Client: What surface of the target does this antibody Fv cover?

Consultant: It covers a loop of bacterial 4-oxalocrotonate tautomerase and the start of the glutamate-rich helix that follows. All structures and outcomes here are model predictions, untested by experiment.

Client: The target sequence is: MPHVVVKMFPGRTQEQKEELSEKITQAVMESIGAEERTISIAVEEIPREDWDRLVYQPEIMGKAETLLKKPGY

The starting design, numbered sequentially along each chain, is: VH: EVQLVESGGGLVQPKGSLKLSCAASGFTFSSYYMNWVRQAPGKGLEWVARIATKSRSYATYYADSVKDRFTISRDDSQSMLYLQMNNLKTEDTAMYYCVRRTKLEYGFQIVQYFDYWGQGTLVTVSA VL: DIQMTQSTSSLSASLGDRVTISCRASQDVYNNLNWYQQKPDGTVKVLIYYASLLASGVPSRFSGSGSGTDYSLTISNLEQEDIATYFCQQVKDTAYTFGGGTKLEIK

Co-folded model of the target and the binder:
Amino acid sequence: MPHVVVKMFPGRTQEQKEELSEKITQAVMESIGAEERTISIAVEEIPREDWDRLVYQPEIMGKAETLLKKPGY
Amino acid sequence: EVQLVESGGGLVQPKGSLKLSCAASGFTFSSYYMNWVRQAPGKGLEWVARIATKSRSYATYYADSVKDRFTISRDDSQSMLYLQMNNLKTEDTAMYYCVRRTKLEYGFQIVQYFDYWGQGTLVTVSA
Amino acid sequence: DIQMTQSTSSLSASLGDRVTISCRASQDVYNNLNWYQQKPDGTVKVLIYYASLLASGVPSRFSGSGSGTDYSLTISNLEQEDIATYFCQQVKDTAYTFGGGTKLEIK
């Protein structure tokens, strides 16, 4: 039952987000063998001014033990 | 030279059906999202429908005003775009344009607009 | 659907004038906004994409500006060939909605 949440700044078009979800779904199926019907993809748009408080500190820096790929910033 | 030629317009009664065609040439049709845009006499432009490419499983999108009554489709082997219009209403009276959507990279952004328009085919829905 | 409003449906101006056409979106479109020109014969071409980028072959007297919900098309040094109807369009949402259009006439 993989559930993927992508957090990003606002501004991408809805079609870009739909294409992203399709590619993530395929990657999950191919890499861990999940059935398509068990996969859910959500996109959460976080204003740029809130990124540090809502994402960077609590989830990137604050959960370093689960972070499989570190950002370059 | 990019060309988009619509056909299949005509006079139809309310609740009737009509199928529009658009013959595309001068570009790799299968690589582009295609659209229908309409313009009622003396009115503005109204986007009607869009169909994606094979890589997106030909995903379709519709304006609320035509959803469940119109079906957009494409035949990439023949470079044809179609619009099946069912349960037509008088407010569907318009010139219908076949329109190509392009996208460009601008820095790290993907930007999109309608770069080629056909001449249109007239649909008149009247009792 | 995101609604696009062009509050001015028509305007008249003189040759050489500077005119500004406004477009308001019902929500932030993050510069995913295009401007089109429809000539009296019905032919349509893109002028501006991504709020401010000039399309190939379009004269530099056309410019686009704005952000958020408020966008503008400016035509400097108005010429006779600029007689047309101008439409804004958002492409942020899947429903690529147009504004109602602004008809430009030259006195």
């Amino acid at each position: 039952m993989p559930h993927v949440v992508v957090k990003m700044f606002p501004g991408r078009t809805q079609e870009q987000k739909e294409e992203l979800s399709e590619k993530i779904t395929q990657a999950v199926m191919e890499s861990i063998g999940a059935e398509e019907r068990t996969i859910s993809i959500a996109v959460e748009e976080i204003p740029r001014e809130d990124w540090d408080r809502l994402v960077y500190q609590p989830e990137i820096m604050g959960k370093a033990e689960t972070l499989l790929k570190k950002p370059g910033y | 030279e990019v060309q988009l030629v619509e056909s299949g317009g005509g006079l139809v009664q309310p609740k009737g059906s009509l199928k529009l065609s658009c013959a595309a040439s001068g570009f790799t049709f299968s690589s582009y999202y295609m659209n229908w845009v309409r313009q009622a006499p003396g009115k503005g432009l109204e986007w009607v429908a869009r169909i994606a490419t094979k890589s997106r499983s030909y995903a379709t999108y519709y304006a609320d005003s035509v959803k469940d009554r119109f079906t957009i489709s494409r035949d990439d082997s023949q470079s044809m775009l179609y619009l099946q219009m069912n349960n037509l209403k008088t407010e569907d009276t318009a010139m219908y344009y076949c329109v190509r959507r392009t996208k460009l990279e601008y820095g790290f952004q993907i930007v999109q607009y309608f770069d080629y328009w056909g001449q249109g085919t007239l649909v008149t829905v009247s009792a | 659907d995101i609604q696009m409003t062009q509050s001015t449906s028509s305007l008249s101006a003189s040759l050489g004038d500077r005119v500004t056409i406004s477009c308001r979106a019902s929500q932030d479109v993050y510069n995913n906004l295009n401007w089109y020109q429809q000539k009296p014969d019905g032919t349509v071409k893109v002028l501006i994409y991504y709020a401010s980028l000039l399309a190939s072959g379009v004269p530099s007297r056309f410019s686009g500006s704005g952000s958020g919900t408020d966008y503008s098309l400016t035509i400097s040094n108005l010429e006779q060939e600029d007689i047309a109807t101008y439409f804004c369009q958002q492409v942020k949402d899947t429903a690529y909605t147009f504004g109602g259009g602004t008809k430009l006439e030259i006195k």

How do they meet?

Consultant: I label binder residues by chain; unlabelled ones are the target's. Heavy-chain R50 and R101 form salt bridges with E15, which also hydrogen-bonds to light-chain Y96. Heavy-chain R56 pairs with E18 and E22. Light-chain Y30, N32 and K92 line the loop from P10 to R12.

Client: The first step is heavy-chain R101H and Q109E with light-chain T94H. What happens?

Consultant: It is predicted to impair binding severely. No reliable pose emerges, so the new contacts are unknown. Heavy-chain Q109 only grazed R12, and light-chain T94 packed on Q14. Histidine is shorter than arginine and mostly neutral, so it may be unable to sustain the salt bridge from heavy-chain 101 to E15.

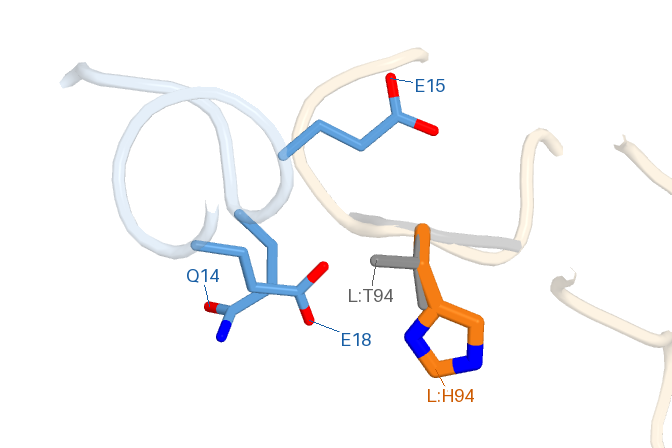
Light-chain T94H is laid onto the earlier pose near Q14, E15 and E18, with the old side chain gray, the new one orange and target residues blue. Here and below, any dashes link polar atoms that lie close in one sampled model; the description keeps to bonds found in a majority of the models.

Client: What about light-chain Y30V, K92H and D93H?

Consultant: That ranks far lower than the start, again without a trustworthy pose. Light-chain Y30 lay against P10 and G11, K92 hydrogen-bonded to the R12 backbone, and D93 brushed Q14. Valine may be too small to cover the loop as a ring does, though the edits cannot be separated.

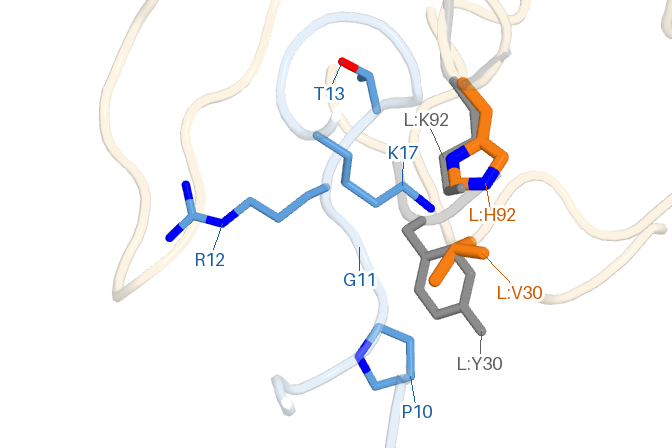
Light-chain K92H and Y30V are shown with P10, G11, R12, T13 and K17.

Client: And heavy-chain R101T with light-chain D93S and Y96E?

Consultant: Affinity is expected to fall sharply, and the model cannot place the binder with confidence. Heavy-chain R101 and light-chain Y96 both held E15. Removing a positive charge and putting a negative one beside that glutamate plausibly turns attraction into repulsion.

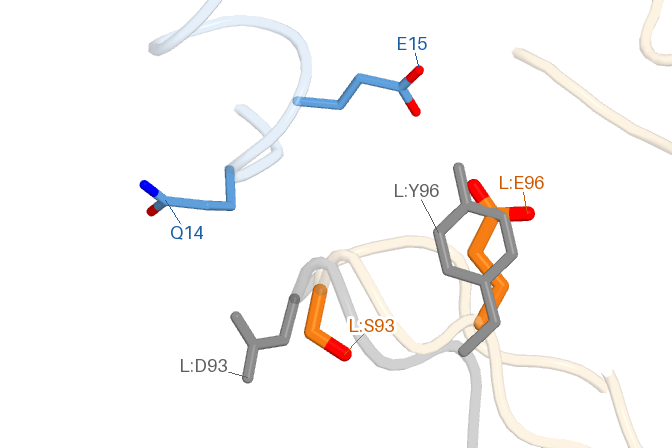
Light-chain Y96E and D93S are shown with Q14 and E15.

Client: How do heavy-chain Q112Y and light-chain N32H and K92Y fare?

Consultant: They are predicted to improve binding, and this becomes the best design so far. Heavy-chain Y112 packs on T13, which the glutamine hardly reached. Light-chain H32 keeps the hydrogen bond to the G11 backbone and also packs on T13. Light-chain Y92 gives up the lysine's hydrogen bond to R12 but lies along G11, R12 and T13, retaining the backbone bond with Q14. It also removes a positive charge near K17. I infer that better loop coverage and less repulsion outweigh the loss of light-chain Y96's packing on E15.

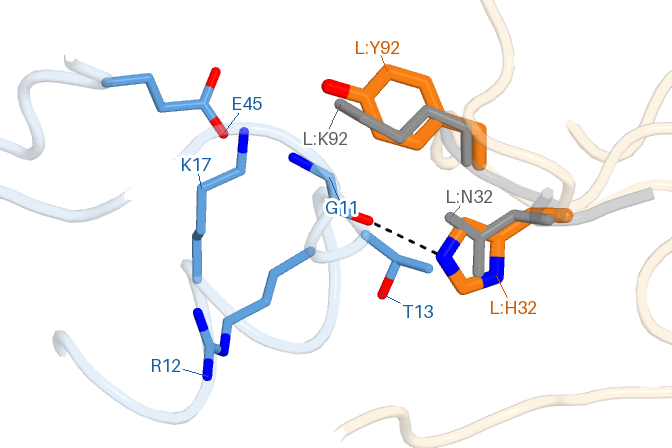
Light-chain K92Y and N32H are shown with G11, R12, T13, K17 and E45.

Client: From there, what do heavy-chain Q109G and Y112L with light-chain D93Y do?

Consultant: The result is far inferior by the score, with no dependable pose. Heavy-chain Q109 and light-chain D93 made only glancing contact, whereas heavy-chain Y112 packed on T13. Losing that ring could matter, as could glycine loosening the binder's loop.

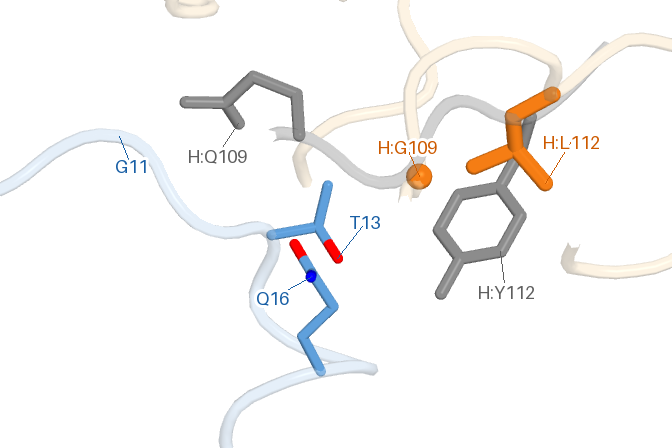
Heavy-chain Q109G and Y112L are laid onto the earlier pose near G11, T13 and Q16.

Client: Suppose the edits are heavy-chain S31A, Y33R and R56I.

Consultant: They are expected to reduce affinity greatly. Heavy-chain I56 packs on E19 and E22 but loses the arginine's salt bridges to E18 and E22. Heavy-chain R33 gains bridges to E15 and E19, where tyrosine only skimmed E15, and heavy-chain 31 stays out of contact. Positive charge added elsewhere apparently does not compensate, so its placement seems to matter.

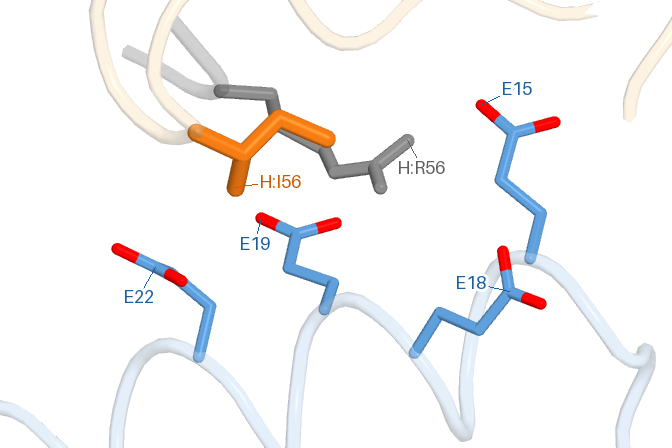
Heavy-chain R56I is shown with E15, E18, E19 and E22.

Client: What comes of heavy-chain R56K and I110N with light-chain Y92W?

Consultant: This step ranks much lower, and its pose is too uncertain to read. Lysine keeps the charge at heavy-chain 56 but lacks arginine's broad hydrogen-bonding tip. Asparagine replaces the heavy-chain isoleucine that packed on Q16, and tryptophan may crowd the loop where light-chain Y92 fitted. Any of these could contribute.

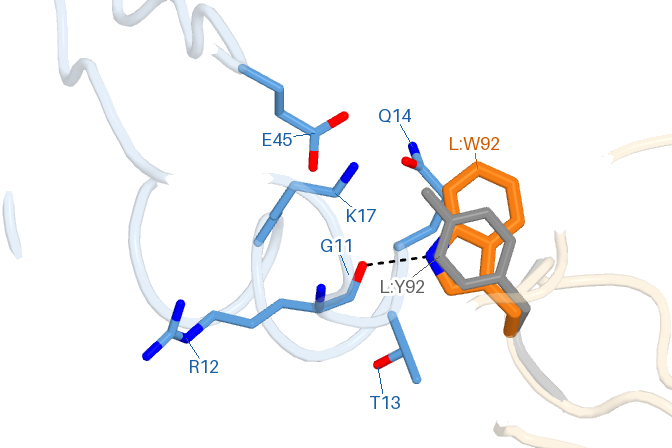
Light-chain Y92W is shown with G11, R12, T13, Q14, K17 and E45.

Client: And heavy-chain R50Q with light-chain Y30H and T94S?

Consultant: Binding is predicted to be impaired. Heavy-chain Q50 loses the salt bridge to E15, and light-chain S94 scarcely reaches Q14, where threonine packed. Light-chain H30 still covers P10 and G11. Heavy-chain Y33 gains a hydrogen bond to E15, but a neutral partner probably cannot replace a charged one there.

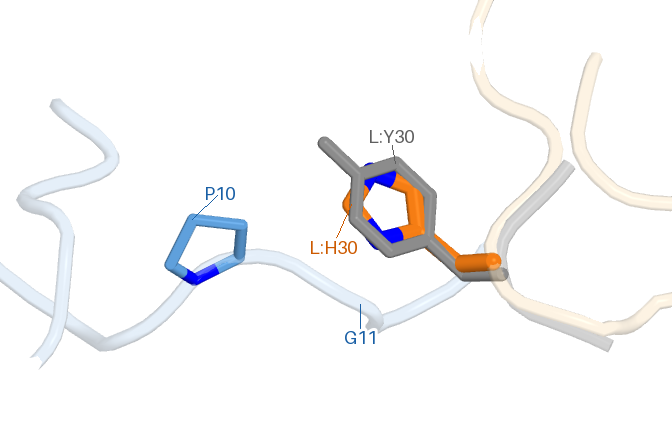
Light-chain Y30H is shown with P10 and G11.

Client: Where does heavy-chain F108I with light-chain Y30D and D93L land?

Consultant: It ranks well below the best design so far. Light-chain D30 hydrogen-bonds to the G11 backbone but gives up the ring's packing on P10 and G11. Light-chain L93 gains packing on Q14, and heavy-chain 108 remains marginal. Farther away, heavy-chain R56 and Y61 both lose their bonds to E18, suggesting an unfavorable shift of the whole binder.

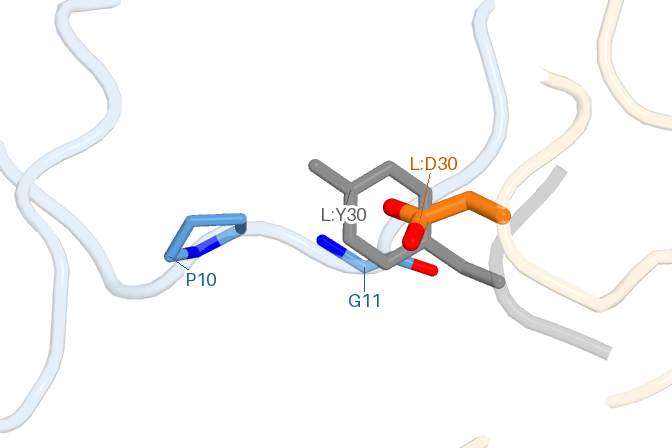
Light-chain Y30D is shown with P10 and G11.

Client: Next are heavy-chain R50Y and F108N with light-chain V91F.

Consultant: A large drop in affinity is expected. Heavy-chain Y50 makes no stable contact where arginine paired with E15, and light-chain T94 loses its packing on Q14. The other edited positions still only graze R12 and T13. Heavy-chain Y33 again bonds to E15, and again seems a poor substitute for the charge.

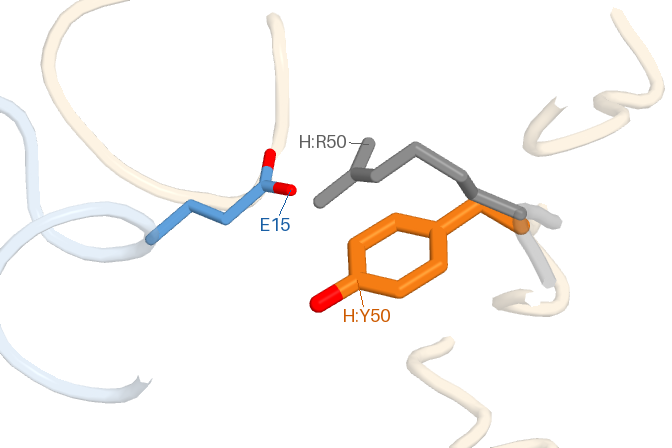
Heavy-chain R50Y is shown with E15.

Client: What about heavy-chain Y106S with light-chain D93G and T94I?

Consultant: This is superior by the score and becomes the best design so far. Light-chain I94 packs on E15 as well as Q14, plausibly because its larger nonpolar side chain covers their carbon stems. Light-chain G93 still just brushes Q14, but removes an acid near an acidic helix. Heavy-chain 106 has no steady contact either way. Heavy-chain R56 gains a salt bridge to E15, and Y112 takes over packing on Q16 from I110. No single edit can be credited.

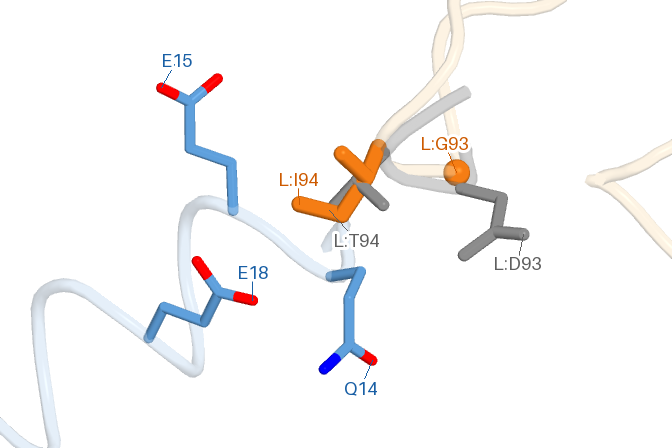
Light-chain T94I and D93G are shown with Q14, E15 and E18.

Client: On that design, what do heavy-chain F108D and Q109L with light-chain V29I do?

Consultant: The ranking is essentially unchanged, so they are not kept. None of the new residues holds a steady contact, and only heavy-chain Q109's faint touch on G11 disappears, which fits the neutral result.

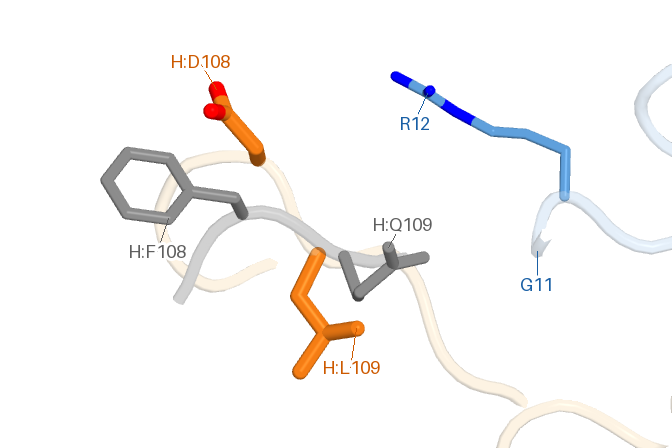
Heavy-chain Q109L and F108D are shown with G11 and R12.

Client: And heavy-chain I110W with light-chain Y30N and Y92R?

Consultant: They are expected to reduce affinity. Light-chain Y92 had been packing on R12 and T13 and hydrogen-bonding to K17. Arginine bonds to the R12 backbone instead and restores the positive charge beside K17. Light-chain N30 keeps G11 but loses P10. Heavy-chain W110 preserves the isoleucine's backbone hydrogen bond to Q16, so the light-chain edits look the likelier cause.

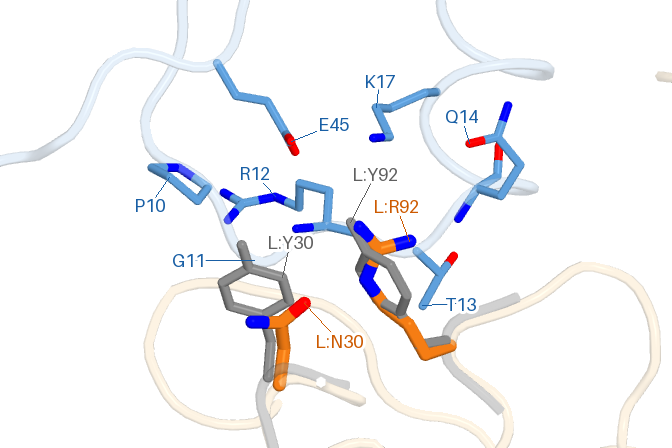
Light-chain Y92R and Y30N are shown with P10, G11, R12, T13, Q14, K17 and E45.

Client: How about heavy-chain R50H, R56K and Y112S?

Consultant: That is greatly inferior by the score. Heavy-chain H50 no longer engages E15, and S112 loses the ring's packing on Q16. Heavy-chain K56 bridges to E19 and E22 rather than E15 and E22. Although heavy-chain K103 picks up E15, the arginines appear to hold it better.

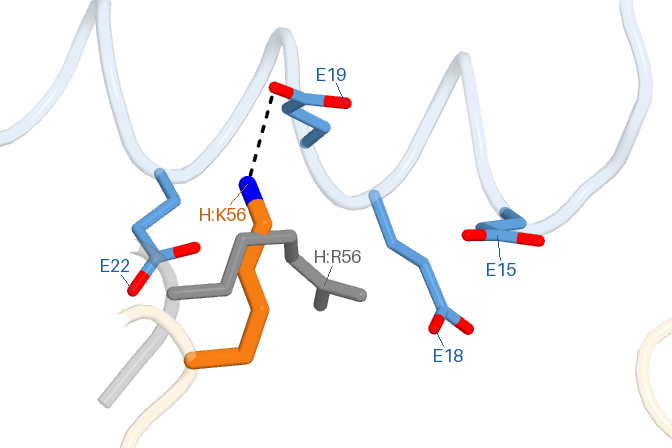
Heavy-chain R56K is shown with E15, E18, E19 and E22.

Client: What follows from heavy-chain F108D and I110W with light-chain N31G?

Consultant: These are expected to enhance affinity and are carried forward as the best design so far. Heavy-chain D108 gains a backbone hydrogen bond to R12, W110 keeps the one to Q16, and light-chain 31 remains out of contact. Both heavy-chain edits appeared earlier in steps that brought no gain. The combination may settle the binder's loop, but the contacts explain little.

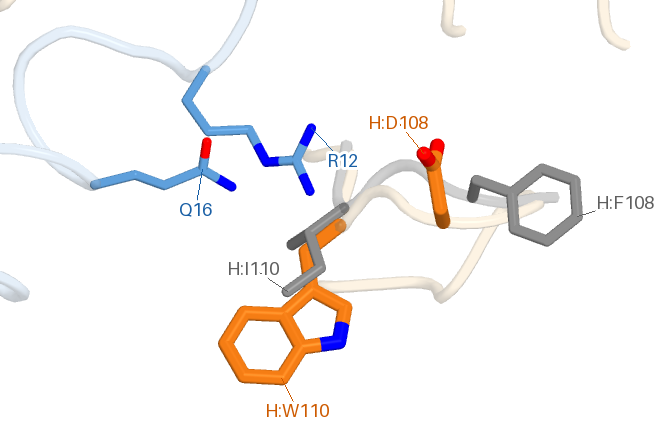
Heavy-chain I110W and F108D are shown with R12 and Q16.

Client: And heavy-chain Y33L and R101V with light-chain Y92D?

Consultant: They are predicted to impair binding drastically, leaving no credible pose. Heavy-chain Y33 was peripheral, but valine cannot form R101's salt bridge to E15. Aspartate at light-chain 92 might suit K17 in charge, yet it lacks the ring that covered R12 and T13.

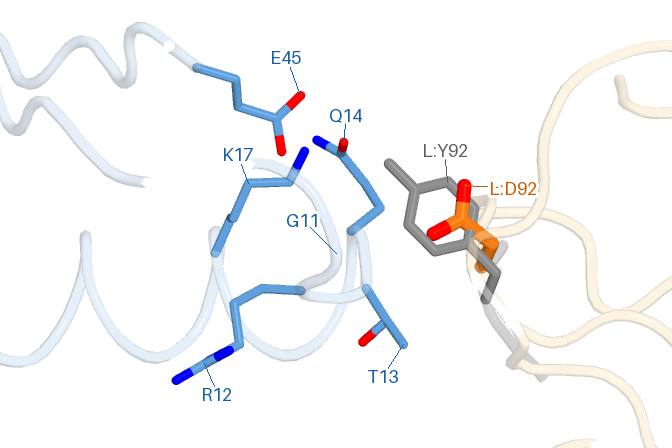
Light-chain Y92D is shown with G11, R12, T13, Q14, K17 and E45.

Client: Which design is best overall?

Consultant: The one carrying heavy-chain Y106S, F108D, I110W and Q112Y with light-chain N31G, N32H, K92Y, D93G and T94I. It ranks far higher than the start and has a confidently predicted interface. Its sequence is: VH: EVQLVESGGGLVQPKGSLKLSCAASGFTFSSYYMNWVRQAPGKGLEWVARIATKSRSYATYYADSVKDRFTISRDDSQSMLYLQMNNLKTEDTAMYYCVRRTKLESGDQWVYYFDYWGQGTLVTVSA VL: DIQMTQSTSSLSASLGDRVTISCRASQDVYGHLNWYQQKPDGTVKVLIYYASLLASGVPSRFSGSGSGTDYSLTISNLEQEDIATYFCQQVYGIAYTFGGGTKLEIK

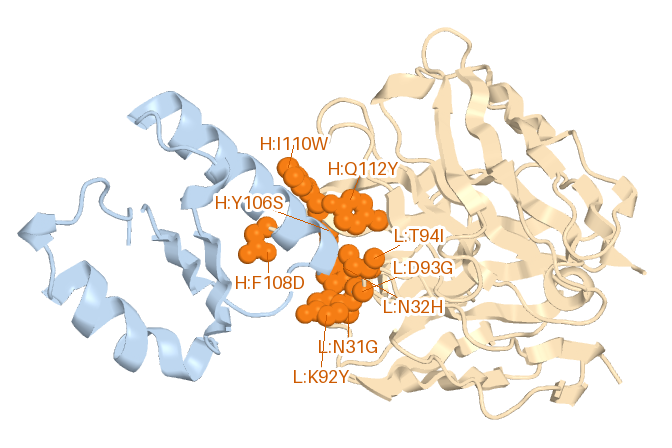
The final complex shows the target in pale blue and the binder in pale orange, with side chains that differ from the start as orange spheres.

Client: What does this target want from a binder?

Consultant: The predictions favor positive charge against the helix and rings against the loop. Arginines at heavy-chain 50, 56 and 101 surround E15, with R56 also reaching E22, while heavy-chain Y61 bonds to E18. Light-chain Y30, H32 and Y92 cover P10 to T13, and nonpolar light-chain I94 covers Q14 and E15. Heavy-chain Y112 packs on and bonds to Q16, while D108 and W110 add backbone hydrogen bonds.

The predictions disfavor replacing those arginines, even with lysine, adding an acid beside E15, putting positive charge near K17, or shrinking the rings. Since every step combined edits, these are patterns across designs rather than proven effects of single residues.